Interviewer: Which surface of the target does this nanobody cover?

Designer: It covers an exposed strand and the end of a neighbouring helix on a MoaD/ThiS family protein from Candidatus Bathyarchaeota. The structures and binding outcomes here are all predictions, with no measurements behind them.

Interviewer: The target sequence is: MKMTISVKLVGAFRHFSGTEELELDSKVPTSVDALINELVKKVPEIEQSLIDRQLENPRPNALILVNGIEIGVLDGMETKIKDGDEIVLVPVVHGG

The starting nanobody, numbered sequentially rather than by an antibody scheme, is: EVQLVESGGGLVQPGGSLRLSCAASGFTSSLKEMGWFRQAPGQEREFVALIVTGNGNADYSDSAKGRFTISRDNAKNTVYLQMNSLKPEDTGVYFCAARKIISTSYRAEKLDYWGQGTQVTVSS

The predicted pose of the binder on its target:
């Protein structure tokens, strides 16, 4: 059984990755955390937007939307992802 | 439209090496990934290697890891597959493939464009 998950990249994520959209194909149900790890493997450039190395180990918050709902309202990084879900990554500090 | 043309196949003894080339032409600026699949007689096309055109990140099947290397010449829209330590199990038709989206899928049906294939035969 294969899951297909659409990921949209906006702002800095789009800029550094060079793409607006990716597809993830997974054999098992996954979480937002696992999805982020798969994205970083494929397009390592987005990791820079998630981590500010100047402050050693802080993790800047990206807005992560699952079908339009920000994960802080859901289960955070453990939010479960289902087949056909749409994920949007939005930079917290938007340099627009 | 995109056209993919493979070359470099042939007959080689076990332990030998071959280098495959795939030249892309047409609307190549749309291609986000390029790479190789192979098909042995009576088998489905199976993933060998894919490279992301924008950053050069490459993925390999378990059978290819450590023996095959995919690379890309950006100026020529050409990808290569260096195949070393070839085994009889590597025998098959090798197809160049490409797609217009970055994806973690390695299923053949997720590729948009295919070449005609080049035969690789590994036999003593």
């Amino acid at each position: 059984m294969k899951m297909t998950i659409s990921v949209k990249l906006v702002g800095a994520f789009r800029h550094f990755s060079g793409t607006e959209e990716l597809e993830l194909d997974s054999k098992v149900p996954t979480s937002v955390d696992a999805l982020i790890n798969e994205l970083v493997k494929k397009v390592p450039e987005i990791e820079q937007s998630l981590i500010d190395r100047q402050l050693e180990n802080p993790r800047p918050n990206a807005l992560i939307l699952v079908n339009g709902i920000e994960i802080g309202v859901l289960d955070g990084m453990e939010t479960k992802i289902k087949d056909g879900d749409e994920i949007v990554l939005v930079p917290v500090v938007h340099g627009g | 439209e995109v056209q993919l043309v493979e070359s470099g196949g042939g007959l080689v003894q076990p332990g030998g090496s071959l280098r495959l080339s795939c030249a892309a032409s047409g609307f190549t600026s749309s291609l986000k990934e390029m790479g190789w699949f192979r098909q042995a007689p009576g088998q489905e096309r199976e993933f060998v290697a894919l490279i992301v055109t924008g950053n050069g990140n490459a993925d390999y099947s378990d059978s290819a890891k450590g023996r095959f290397t995919i690379s890309r010449d950006n100026a020529k829209n050409t990808v290569y597959l260096q195949m070393n330590s070839l085994k009889p199990e590597d025998t098959g038709v090798y197809f160049c493939a490409a797609r217009k989206i970055i994806s973690t899928s390695y299923r053949a049906e997720k590729l948009d464009y295919w070449g005609q294939g080049t035969q690789v035969t590994v036999s003593s």

How do they meet?

Designer: The binder's CDR3 loop runs along target residues L22 to D25, pairing backbones at E23. Binder E33 in CDR1 and D59 in CDR2 form salt bridges with target K42, while binder N55 hydrogen-bonds to target E45.

Interviewer: The first trial is T104->Y with S105->H. Which way does binding move?

Designer: Predicted binding deteriorates sharply. Both small CDR3 residues originally hydrogen-bond to target D25, and T104 rests against target L24. Two rings may crowd that strand, but the variant cannot be placed reliably, so its contacts are unknown.

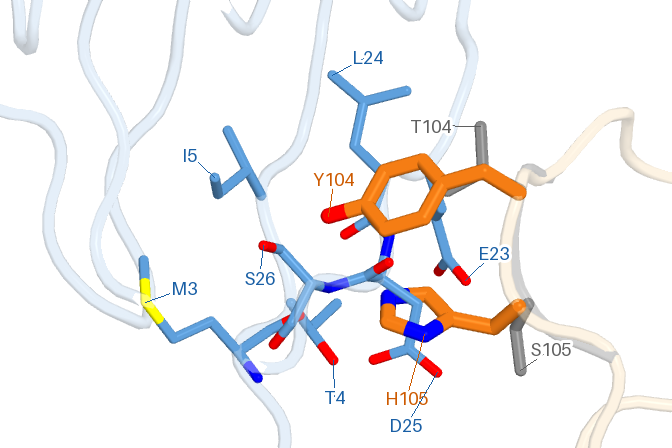
T104->Y and S105->H overlaid on the earlier pose near target E23 to S26, with old side chains gray, new ones orange and target residues blue. These views use one predicted model apiece and draw its polar contacts as dashes; the text counts only contacts that most of the models share.

Interviewer: Do I101->T and S103->T tighten or loosen binding?

Designer: They loosen it, by the look of the prediction. Binder I101 lies against target L22 and E23, and the backbone of S103 bonds to target K42. The variant's pose is uncertain, though losing isoleucine's nonpolar surface could contribute.

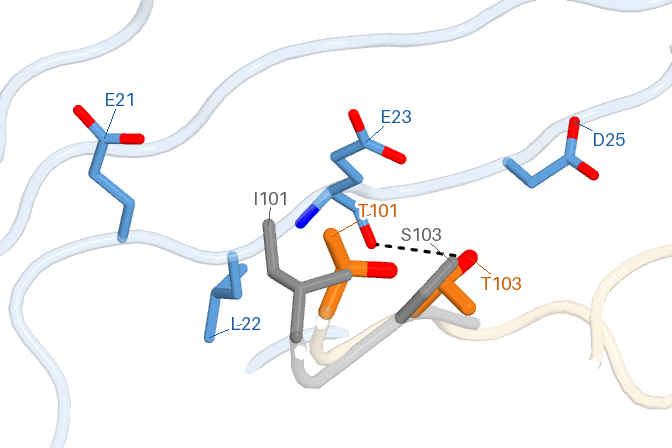
I101->T and S103->T beside target E21, L22, E23 and D25.

Interviewer: Does G54->R with S103->R make a better binder?

Designer: Yes, it is predicted to, and it becomes the working design. In CDR2, where glycine has no lasting contact, R54 bonds to the backbone of target H15 and F16 and lies along S17 and G18. Binder R103 keeps its backbone bond and adds a salt bridge to target E23, although binder R107 loses its bridge to target D25. Either arginine could account for the gain.

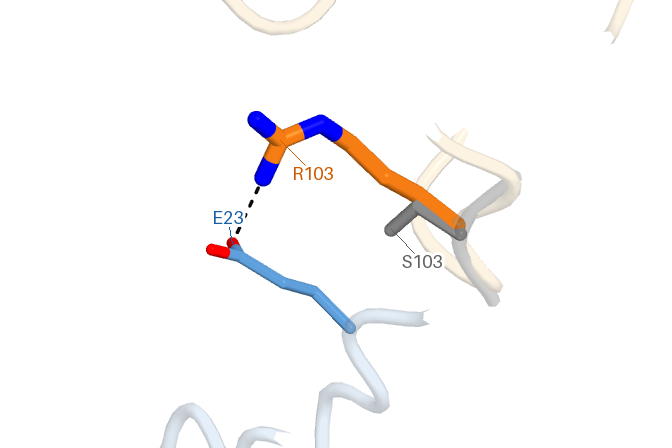
S103->R beside target E23.

Interviewer: Is I102->Y an improvement or a liability?

Designer: A predicted liability. This CDR3 residue keeps its hold on target L22 and the E23 backbone, but trades contact with K42 for T19 and V43. The ring may fit less well between strand and helix.

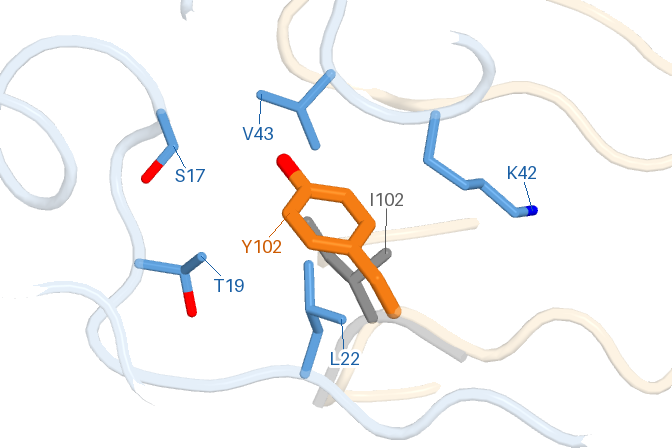
I102->Y among target T19, L22, K42 and V43.

Interviewer: What is your verdict on E33->W?

Designer: Very unfavourable; computed binding falls steeply. Tryptophan cannot replace glutamate's salt bridge to target K42. That is a plausible cause, though no dependable pose emerges.

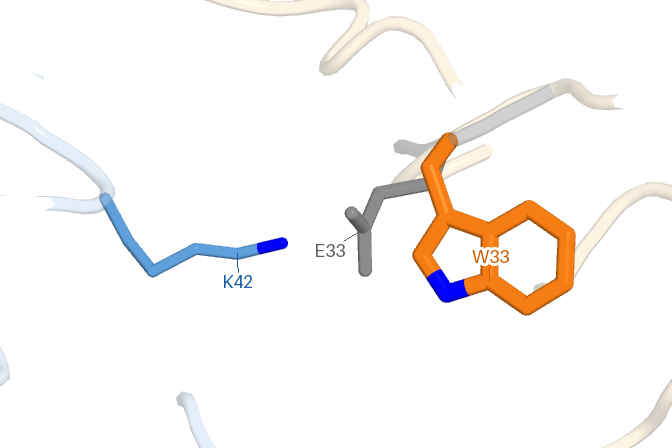
E33->W overlaid on the earlier pose beside target K42.

Interviewer: Where do E33->P and R107->Y take binding?

Designer: Far downward, in the prediction. Proline removes the same bridge, while tyrosine removes a CDR3 positive charge near target K2. The new contacts are unresolved, but the previous trial casts suspicion on losing the glutamate.

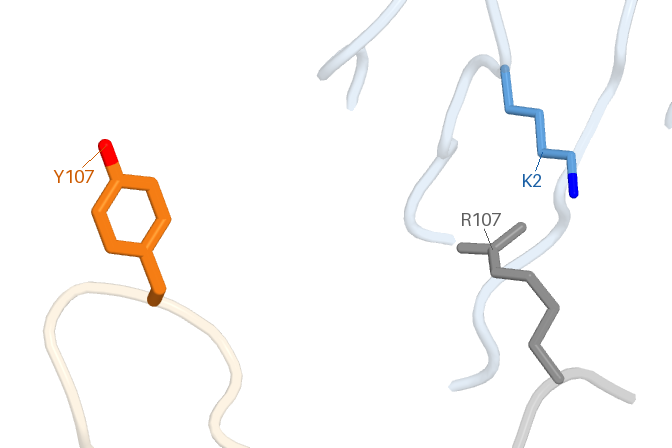
R107->Y overlaid on the earlier pose beside target K2.

Interviewer: Is binding tighter or looser with T104->N and R107->Y?

Designer: Tighter, as modelled, and both mutations are carried forward. Binder N104 gives up backbone pairing with target E23 but reaches the helix, bonding to E38 and touching K42. Binder Y107 rests on target K2, presumably easing the repulsion arginine brings. Their contributions cannot be separated.

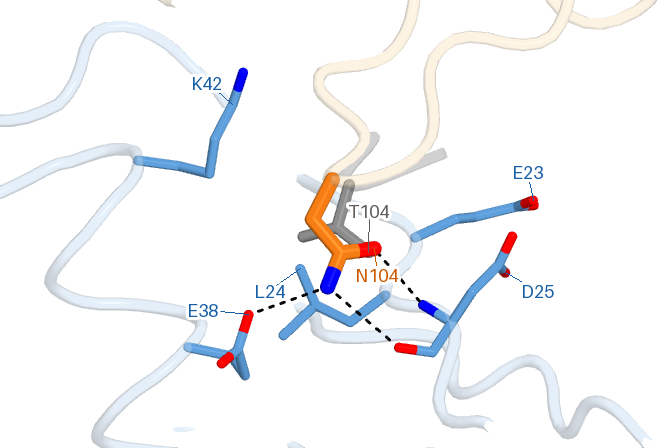
T104->N among target E23, L24, D25, E38 and K42.

Interviewer: Does N57->V beat the working design?

Designer: Yes, it is the better predicted binder, and it takes over. This CDR2 position exchanges a hydrogen bond to the target's K41 backbone for contact with P44. A small nonpolar side chain probably suits that proline ring. Binder R103 also gains a salt bridge to target D25.

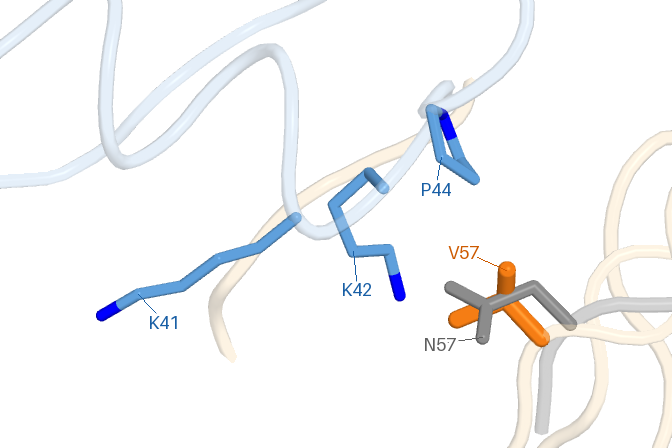
N57->V beside target K41, K42 and P44.

Interviewer: Do R54->S and N55->D help or hurt?

Designer: They hurt predicted binding badly. Of arginine's bonds to the target backbone from H15 to S17, serine keeps only the one to S17. Binder D55 loses asparagine's bonds to target K42 and E45 and puts a negative charge beside that glutamate. Both changes look costly.

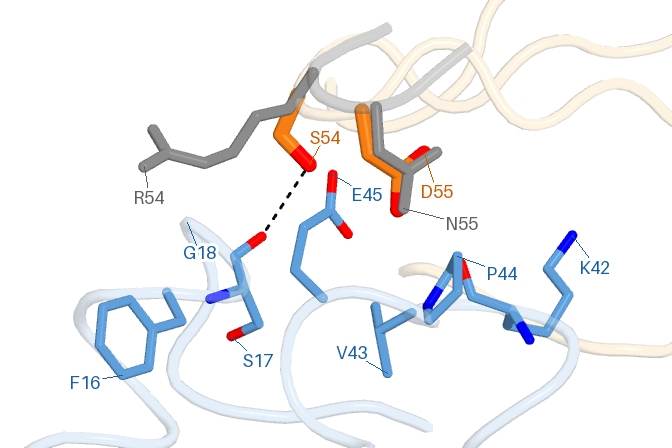
R54->S and N55->D near target F16, S17, K42 and E45.

Interviewer: How do you judge I101->R with R103->S?

Designer: Unfavourably; expected binding goes down. Binder R101 keeps isoleucine's strand contacts and bridges to target E23, but S103, although hydrogen-bonded to that residue, loses the bridges to E23 and D25. The relocated charge apparently does not compensate.

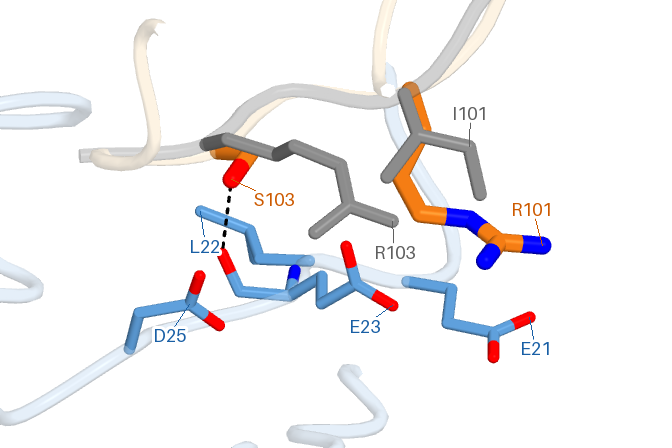
I101->R and R103->S beside target E21, L22, E23 and D25.

Interviewer: In which direction does V52->D shift binding?

Designer: Modelled binding deteriorates greatly. Either residue at this CDR2 position only grazes target K42, so direct contacts explain little. However, binder R54 shifts from target H15 and F16 toward K42 and E45, suggesting that the new charge disturbs the loop's interactions.

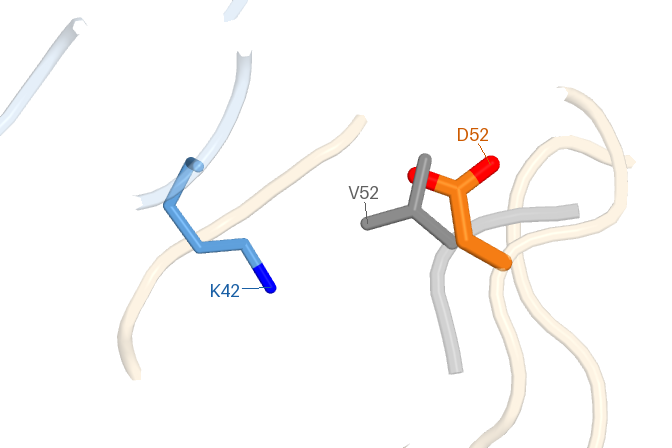
V52->D near target K42.

Interviewer: Do R103->S and N104->T strengthen or weaken the grip?

Designer: They weaken it, going by the prediction. Restoring these starting residues recovers backbone pairing with target E23, but sacrifices the salt bridges to E23 and D25 and the bond to E38. Those side-chain interactions seem to be worth more.

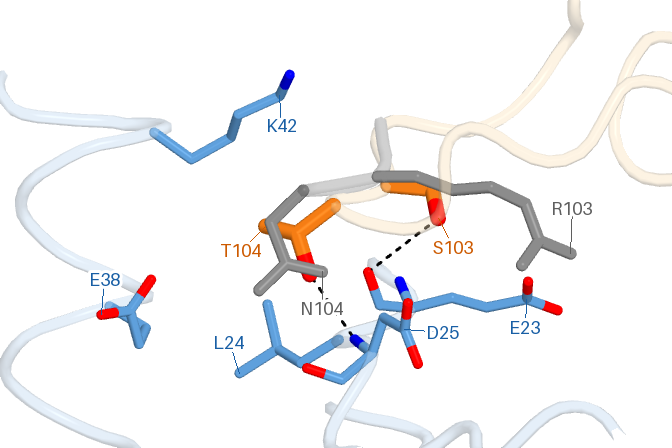
R103->S and N104->T near target E23, D25, E38 and K42.

Interviewer: Is the version with V52->Q and Y107->R a better binder?

Designer: No, it is predicted to be poorer. Binder Q52 gains a bond to the target's K42 backbone, but R107 has no stable contact to replace tyrosine's with target K2. Binder R103, N104 and S105 each lose a polar interaction too, so CDR3 may sit less well.

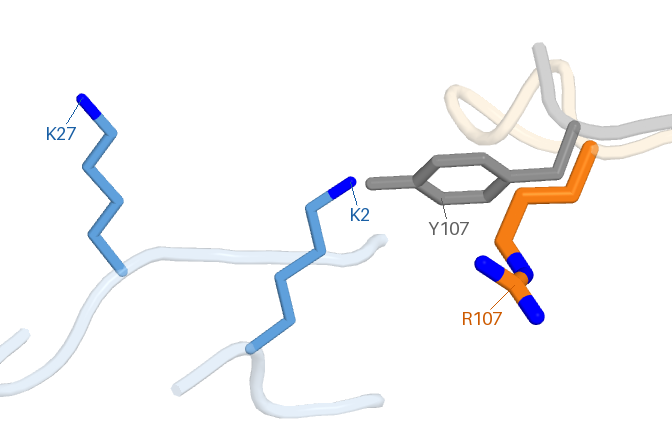
Y107->R near target K2 and K27.

Interviewer: Are I101->M and N104->Y an asset or a liability?

Designer: A liability, as computed. Methionine touches the same strand residues as isoleucine. Tyrosine adds contacts, including target L39 and K42, but loses the bond to E38. That loss may matter, though the contacts do not clearly explain the decline.

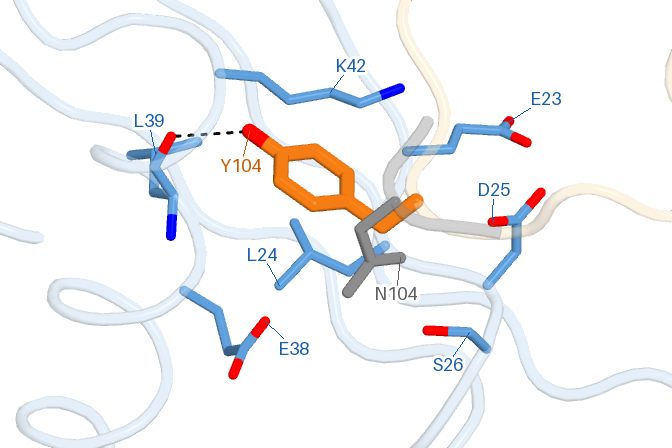
N104->Y among target L24, E38, L39 and K42.

Interviewer: What verdict do N55->Y and I102->H get?

Designer: Strongly unfavourable for predicted binding. Binder H102 keeps isoleucine's contacts and adds target T19. Binder Y55 still bonds to target E45 but swaps its backbone partner from K42 to S17, and binder D59 loses its salt bridge. The added bulk may disrupt the arrangement around the target lysine.

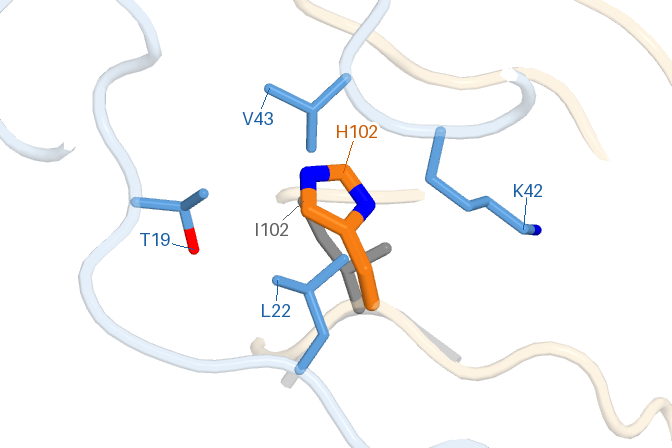
I102->H among target T19, L22, K42 and V43.

Interviewer: How does binding change with E33->Y and N104->R?

Designer: It is expected to deteriorate severely. The mutations replace partners of target K42 and E38, and no trustworthy pose shows what the new residues do. As with tryptophan and proline at binder position 33, the missing negative charge is a likely factor.

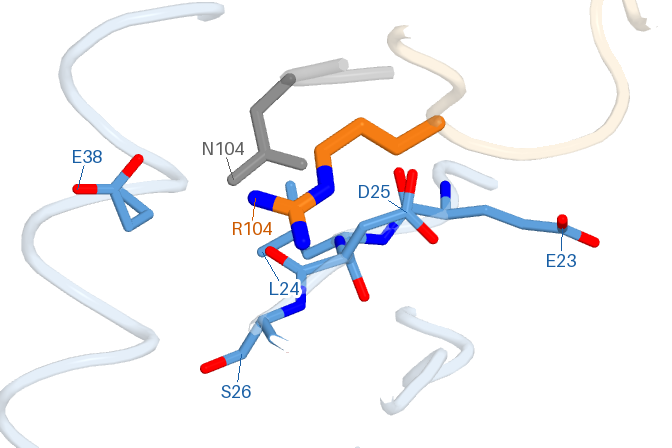
N104->R overlaid on the earlier pose near target L24, D25 and E38.

Interviewer: Does N55->Y with I102->V tighten or loosen binding?

Designer: It loosens it considerably, the prediction suggests. Valine preserves isoleucine's contacts. Tyrosine reaches target F16 and S17 but loses the bonds to K42 and E45, while binder R54 loses its bonds to target F16 and S17. Tyrosine may be displacing its neighbour, although it is never tried alone.

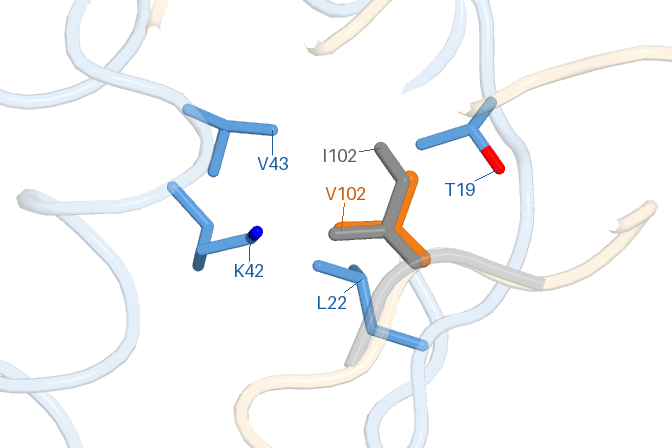
I102->V among target T19, L22, K42 and V43.

Interviewer: Which design is best overall?

Designer: The one carrying G54->R, N57->V, S103->R, T104->N and R107->Y. It is predicted to bind far better than the start, with a confidently modelled interface.

Its sequence is: EVQLVESGGGLVQPGGSLRLSCAASGFTSSLKEMGWFRQAPGQEREFVALIVTRNGVADYSDSAKGRFTISRDNAKNTVYLQMNSLKPEDTGVYFCAARKIIRNSYYAEKLDYWGQGTQVTVSS

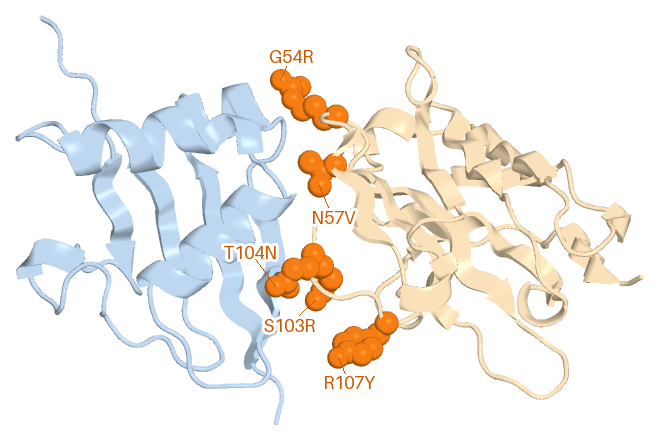
The final complex, with the target pale blue, the binder pale orange and side chains changed from the start as orange spheres.

Interviewer: What does this target want from a binder?

Designer: The predictions favour acidic partners for target K42, supplied by binder E33 and D59. Along the target strand, they favour nonpolar isoleucines at binder positions 101 and 102, then arginine at 103 facing target E23 and D25. Compact polar residues follow, with N104 bonding to target E38 and S105 to target D25, and an uncharged ring at 107 meets target K2. In CDR2, they favour arginine at 54 to reach the target backbone, asparagine at 55 beside target E45, and valine at 57 against target P44. Of the kept mutations, only that valine shows its benefit alone.

They disfavour replacing binder E33, an acid at 52 or tyrosine at 102, and, less certainly because the mutations come in pairs, an acid or ring at 55 and bulky residues at 104. Additional contacts alone do not ensure better predicted binding.